# A nanobody on the helical face of mycoredoxin

A glutamate projects from a helix of mycoredoxin, a small redox protein of Actinomycetota, amid a run of alanines. Our binder, a nanobody, covers this helix and a neighbouring loop. Every structure and binding effect described here comes from computation, not measurement.

Target: MTQSADAHGTCNDEGVNITENTNPPAGQVIMYSTTWCGYCNRLKTQLDRVGVSYTVVDIEDYDEAADWVQDMNGGNRTVPTLRFADGSALTNPSAIQVQARLAELAAL

Starting nanobody: QVQLQESGGGLVQAGDSLRLSCAASGRIDNVVFMGWFRQAPGKEREFVAGIDLVLGRTHYADFVKGRFTISRDNVKNTVYLQMNSLKPEDTAVYYCAALEVTTVGPLLLIERYWGQGTQVTVSS

The two are predicted to dock like this:
Amino acid sequence: MTQSADAHGTCNDEGVNITENTNPPAGQVIMYSTTWCGYCNRLKTQLDRVGVSYTVVDIEDYDEAADWVQDMNGGNRTVPTLRFADGSALTNPSAIQVQARLAELAAL
Amino acid sequence: QVQLQESGGGLVQAGDSLRLSCAASGRIDNVVFMGWFRQAPGKEREFVAGIDLVLGRTHYADFVKGRFTISRDNVKNTVYLQMNSLKPEDTAVYYCAALEVTTVGPLLLIERYWGQGTQVTVSS
Repeated sequence: MTQSADAHGTCNDEGVNITENTNPPAGQVIMYSTTWCGYCNRLKTQLDRVGVSYTVVDIEDYDEAADWVQDMNGGNRTVPTLRFADGSALTNPSAIQVQARLAELAAL
Repeated sequence: QVQLQESGGGLVQAGDSLRLSCAASGRIDNVVFMGWFRQAPGKEREFVAGIDLVLGRTHYADFVKGRFTISRDNVKNTVYLQMNSLKPEDTAVYYCAALEVTTVGPLLLIERYWGQGTQVTVSS
């Protein structure tokens, strides 16, 4: 697994920081997930059908990602939680809510 | 096919208010964002204000500085721009915009539609 700023994966000392609090590029979404998340798997299927690009980050593998998710959810590590280019979050959203956020950000 | 009809423009004096309206019709089920842009002579069209029709977030350009308010009426599929404390530099053609999300194969498409524009002229 190669560390990069915007991909899910692992953190190491090679100058790519997946624990960096970096928002995704416009038009893309980070989905915070876990391996055995039924809601996450359902949302992945829905987003694939509607053409939304996303990167999955497993919060069981990354403490800082889990902390960010916890901060956005009132102290709970609720998944799926999606992160957008403006740093905003949507928790357990519908596919149309995700598309709308992407369109909103494209308009600005 | 989304059609946008603006209204409410006109000639006013500095300090006055106007309310612009934009009614959306046609294939509007997947219109998820509506807003206003403006274009003054010799300048690029610029964003003024917008509203996310799904979750209700609003956005304003920095130059608005609290003077304009965007709102919506979901029953009429209409968005409004209340423009207070108008200045001569607000003189422009104001265009309603709508963004529709669709999917073509594996791709999300965001399509933008424009109205014909409504002139706002603010004299000093």

Numbering is sequential along each chain, with no antibody scheme. The glutamate is target E104, and it faces the binder's CDR2, while CDR3 reaches across to target V50 and G51. Both chains have an L108. Every change is made in the binder, on the best design so far.

## The CDR3 tip and the CDR2 edge

P106G+L107R alters two CDR3 residues that only graze the target, both at G51 and the leucine also at V50. As a result, affinity is predicted to rise, and both changes are kept. The new residues remain peripheral, but binder L108 trades its packing on target G51 for target L102. A more flexible loop may let it settle differently, though neither change is tested alone.

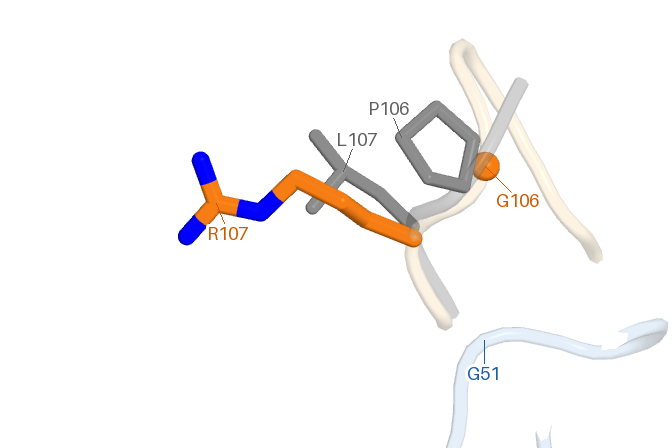
P106G+L107R near target G51, with old side chains gray, new ones orange and target residues blue. In every panel, a dashed line is a polar contact in that particular model; the discussion ignores those that don't recur across predictions.

R57S+V104I replaces a CDR2 arginine that forms salt bridges with target D86 and E104 but lies against the like-charged R101, along with a CDR3 valine that has no lasting contact. Should these changes be made, recognition is expected to improve, so both carry forward. Binder S57 hydrogen-bonds to target E104, binder L55 gains target R101, and the isoleucine makes no stable contact. A small neutral donor appears to suit this mixture of charges, but the credit belongs to the pair.

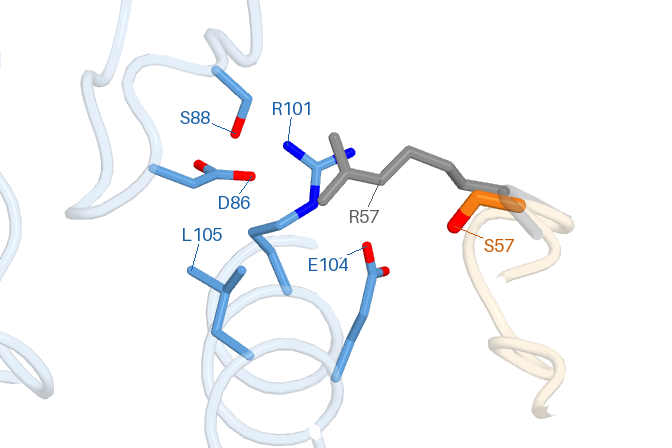
R57S beside target D86, R101 and E104.

## CDR3 and the face of the helix

L108G+I110L changes two hydrophobic residues. Binder L108 rests on target Q99 and L102 and shares a backbone hydrogen bond with G51, while binder I110 lies on target L102 and A103. For this variant, predicted binding deteriorates sharply, and it is dropped. No reliable pose emerges. Glycine removes a side chain and loosens the backbone, a plausible cause, though the leucine may contribute.

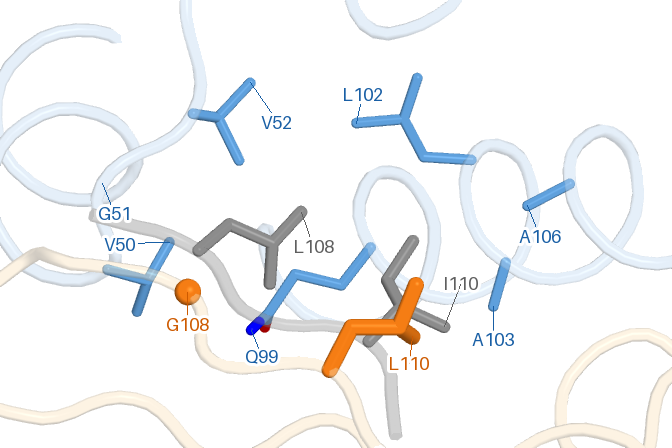
L108G+I110L overlaid on the earlier design's pose, near target G51, Q99, L102 and A103.

F33Y+L108I alters the same leucine and a CDR1 phenylalanine that lies against target E104 and A107. For the binder carrying them, the modelled association is strongly disfavored relative to the best design so far, which stays. Again the binder cannot be placed with confidence. Branching next to the backbone at 108, or the added hydroxyl at 33, may fit poorly.

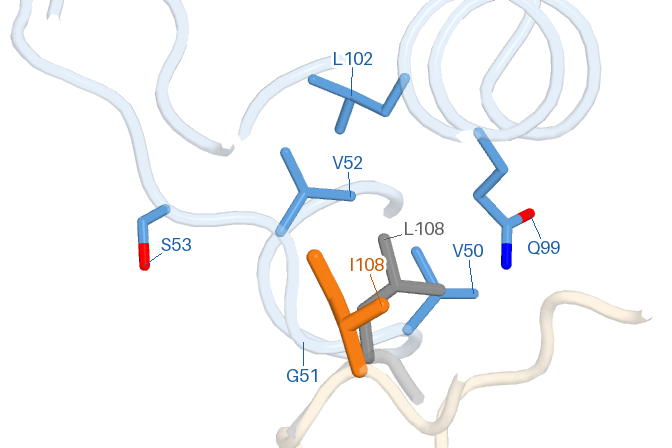
L108I superimposed on the earlier design's pose, near target G51, Q99 and L102.

E100A removes a CDR3 charge that has no persistent target contact. As a result, predicted affinity is neither gained nor lost, and the change is not kept. Alanine makes no contact either, so this side chain seems to matter little for recognition.

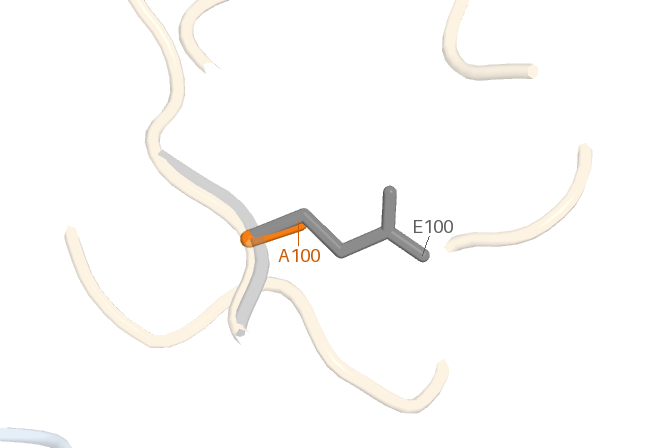
E100A, with no target residue close enough to be drawn.

## Around the glutamate

D52R+L99E changes a CDR2 aspartate that sits against the like-charged target E104 and a CDR3 leucine that covers target A103 and A107. Should both be made, recognition is predicted to deteriorate severely, and the pair is discarded. The model finds no convincing arrangement. Arginine offers the complementary charge but may be too long, while the new glutamate would put a charge on a nonpolar patch.

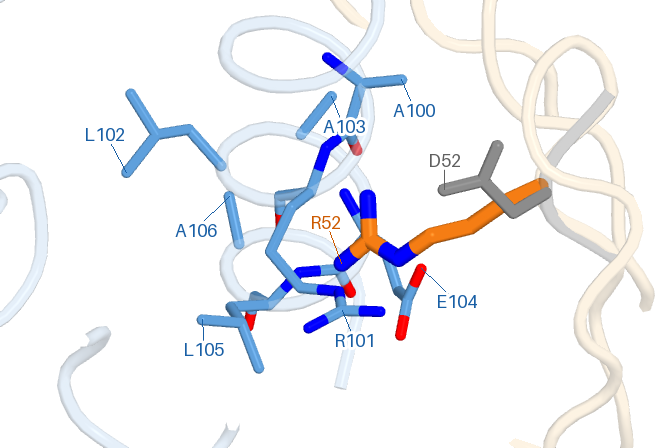
D52R laid onto the earlier design's pose, beside target A100, A103 and E104.

D52N changes only that aspartate next to target E104. For this variant, computed binding improves, and it becomes the best design so far. Asparagine hydrogen-bonds to target E104 and to the backbone of A100. This single change teaches a clear lesson: an amide keeps the size of aspartate but can donate hydrogen bonds, apparently turning repulsion into attraction.

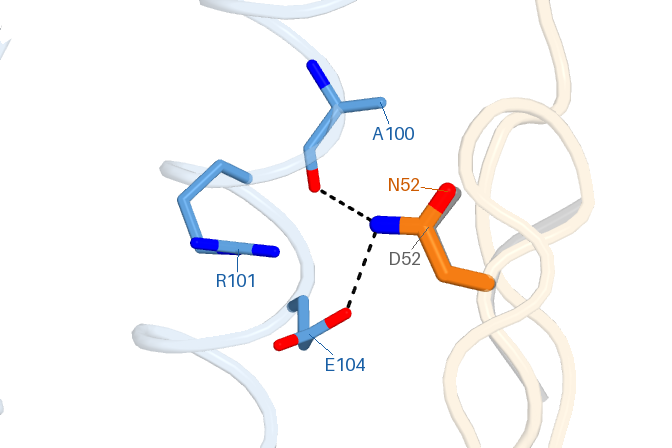
D52N with target A100, R101 and E104.

## CDR1 and the flanks of CDR3

F33V+R107I replaces the ring on target E104 and A107 and the arginine that brushes target V50 and G51. For the binder carrying them, the predicted association is on par with the best design so far, and neither is adopted. Valine contacts target A103 and E104, isoleucine stays peripheral, and binder L108 shifts from target L102 to G51. Neither the ring nor the charge seems essential.

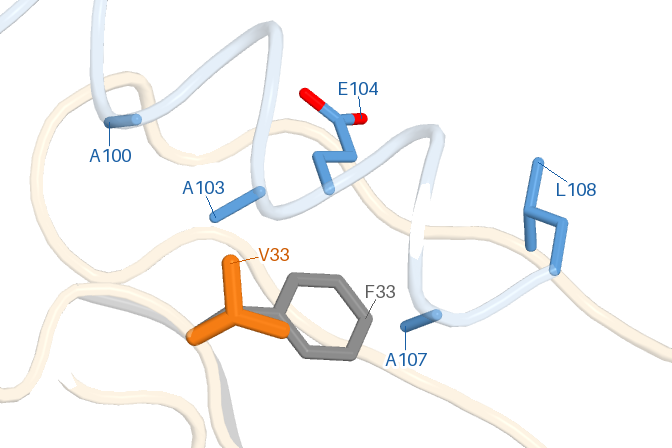
F33V among target A103, E104 and A107.

V32I+T103V enlarges a CDR1 valine resting on target A100 and replaces a CDR3 threonine that touches target V50 and hydrogen-bonds to its backbone. As a result, much affinity is predicted to be lost, and the variant is set aside. Isoleucine adds target A103, but valine cannot make the threonine's hydrogen bond. Binder L108 also loses its bond to target G51, and both it and binder I110 leave target L102. Either the missing hydroxyl or the extra CDR1 bulk could be unseating CDR3.

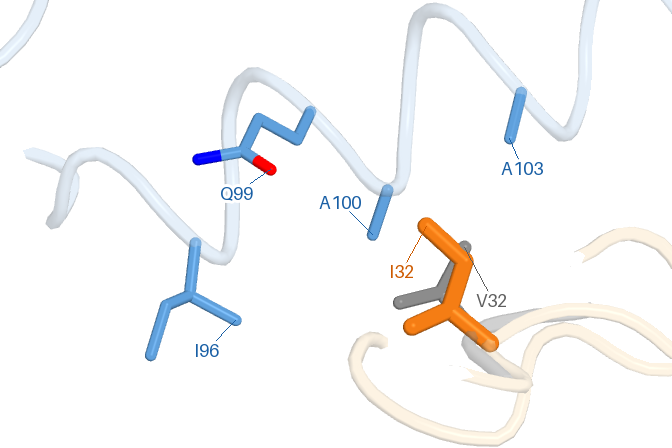
V32I near target A100 and A103.

L109V+R112T alters a leucine with no regular contact and an arginine that hydrogen-bonds to the backbone of target A106. Should they be made, recognition is expected to continue about unaltered, so neither is retained. Both new residues lack stable contacts, which suggests that the arginine's bond contributes little.

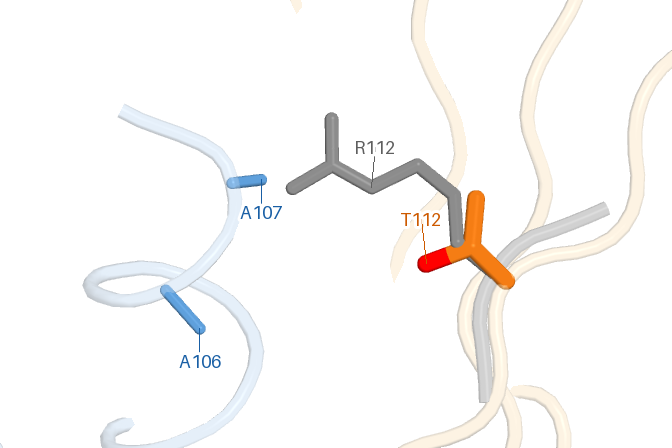
R112T near target A106 and A107.

## The CDR2 edge

S57R restores arginine where serine hydrogen-bonds to target E104. For this variant, predicted binding persists roughly unchanged, and serine stays. The salt bridges to target D86 and E104 return, as does the closeness to R101, so attraction and repulsion may cancel. With binder N52 present, either residue serves, which cautions against crediting the earlier gain to serine alone.

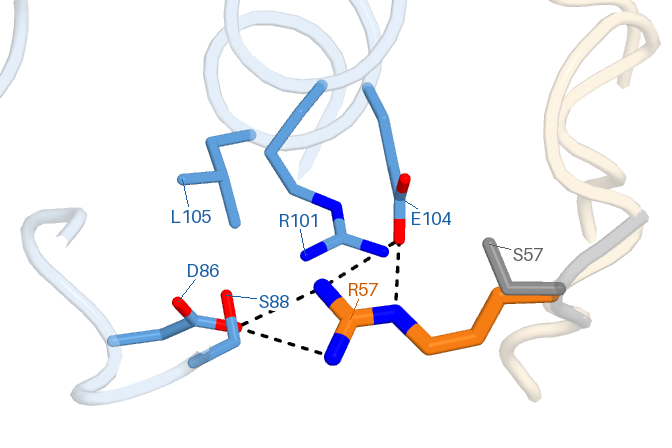
S57R beside target D86, R101 and E104.

## The hydrophobic contacts of CDR3 and CDR2

L108F+I110V enlarges the leucine on target Q99 and L102 and shortens the isoleucine on target L102 and A103. For the binder carrying them, the computed association is level with the best design so far, which stands. Phenylalanine keeps the leucine's contacts, including the backbone bond, and adds packing on target G51 and V52. Valine retains only target A103. The larger residue may compensate for the smaller.

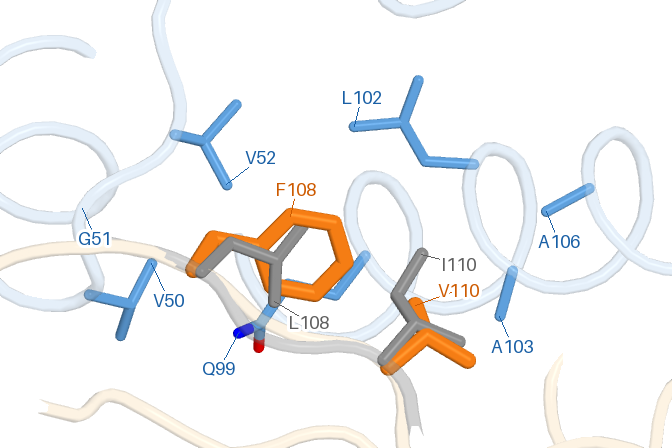
L108F+I110V against target G51, V52, Q99, L102 and A103.

I110W changes only the isoleucine on target L102 and A103. As a result, predicted affinity falls, and the change is rejected. Tryptophan touches target L102 and A106 but not A103. Binder L108 moves from target L102 to G51, and binder R112 loses its hydrogen bond. The indole is probably too bulky to sit where isoleucine does.

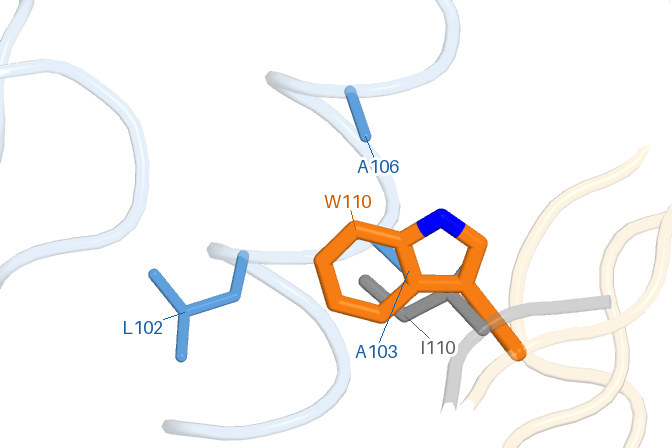
I110W near target L102, A103 and A106.

V54G+L108A trims a CDR2 valine that covers target I96, Q97 and A100, and the leucine on target Q99 and L102. Should both be made, recognition is predicted to deteriorate greatly, and they are not kept. Glycine only skims the helix. Alanine keeps the backbone bond and touches target G51 and V52, but neither it nor binder I110 reaches target L102. Lost nonpolar packing at either or both sites is the likely cause.

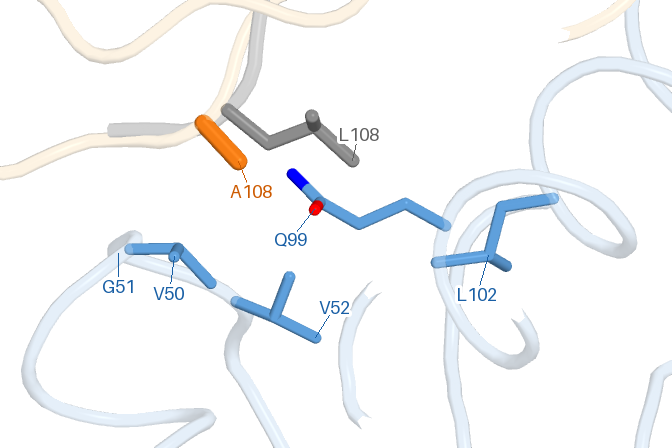
L108A near target G51, V52, Q99 and L102.

L55W+H59Y changes two CDR2 residues. The leucine lies on target L90, Q97 and R101, and the histidine hydrogen-bonds to target E104 and touches target L108. For this variant, modelled binding deteriorates markedly, and it is dropped. Tyrosine preserves the histidine's contacts, but tryptophan loses target R101 and binder S57 loses its bond to target E104. The larger rings may crowd CDR2, although these modest contact losses do not fully explain the fall.

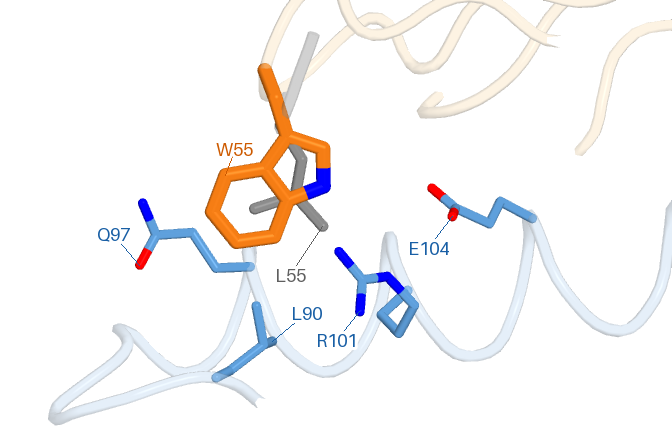
L55W near target L90, Q97 and R101.

## The end of the helix

R112K replaces the arginine bonded to the backbone of target A106. For the binder carrying it, the predicted association is on par with the best design so far, and arginine remains. Lysine holds no steady contact despite its similar charge, again suggesting that this bond is dispensable.

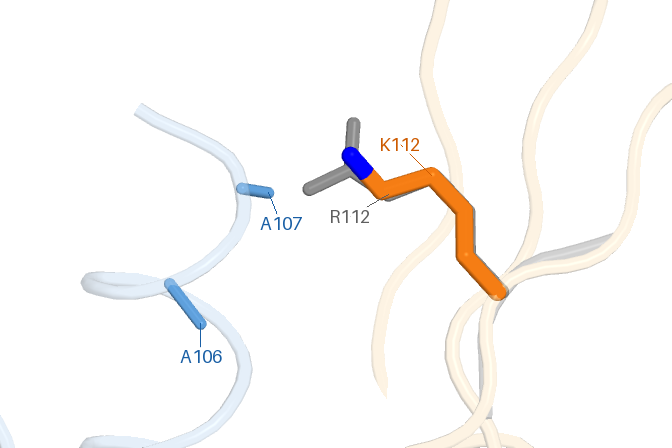
R112K near target A106 and A107.

## What the target asks of a binder

The best design overall carries D52N+R57S+V104I+P106G+L107R. It has a confidently modelled interface and is predicted to bind far better than the start.

Final nanobody: QVQLQESGGGLVQAGDSLRLSCAASGRIDNVVFMGWFRQAPGKEREFVAGINLVLGSTHYADFVKGRFTISRDNVKNTVYLQMNSLKPEDTAVYYCAALEVTTIGGRLLIERYWGQGTQVTVSS

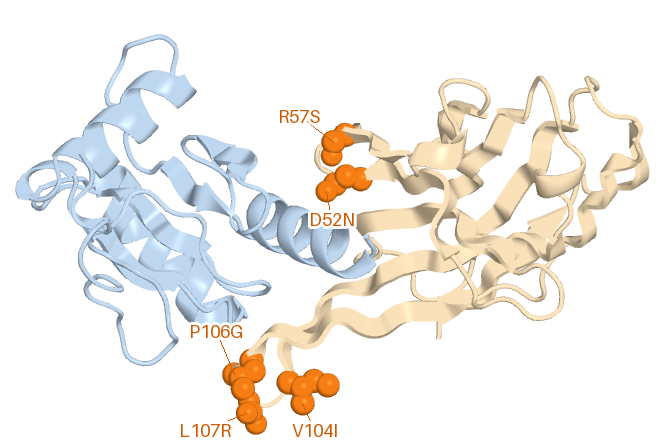
The final complex, with the target pale blue, the binder pale orange and side chains that differ from the start as orange spheres.

The predictions favor surrounding target E104 with hydrogen-bond donors, here binder N52, S57 and H59. The clearest preference is for a neutral amide over an acid at 52, while 57 accepts serine or arginine.

Along the helix, they favor moderate nonpolar side chains at binder positions 32, 54, 55, 99 and 110. At the target's V50 and G51, the favored arrangement has two hydrogen bonds to the backbone, from the hydroxyl of binder T103 and the main chain of binder 108, with leucine or phenylalanine at 108 reaching toward target Q99 and L102. Binder positions 100, 107, 109 and 112 appear tolerant.

The predictions argue directly against tryptophan at binder 110. Less certainly, because the changes come in pairs, they disfavor glycine, alanine or isoleucine at 108, glycine at 54, losing the hydroxyl at 103, arginine at 52, an acid at 99, and larger side chains at 32, 33, 55 and 59.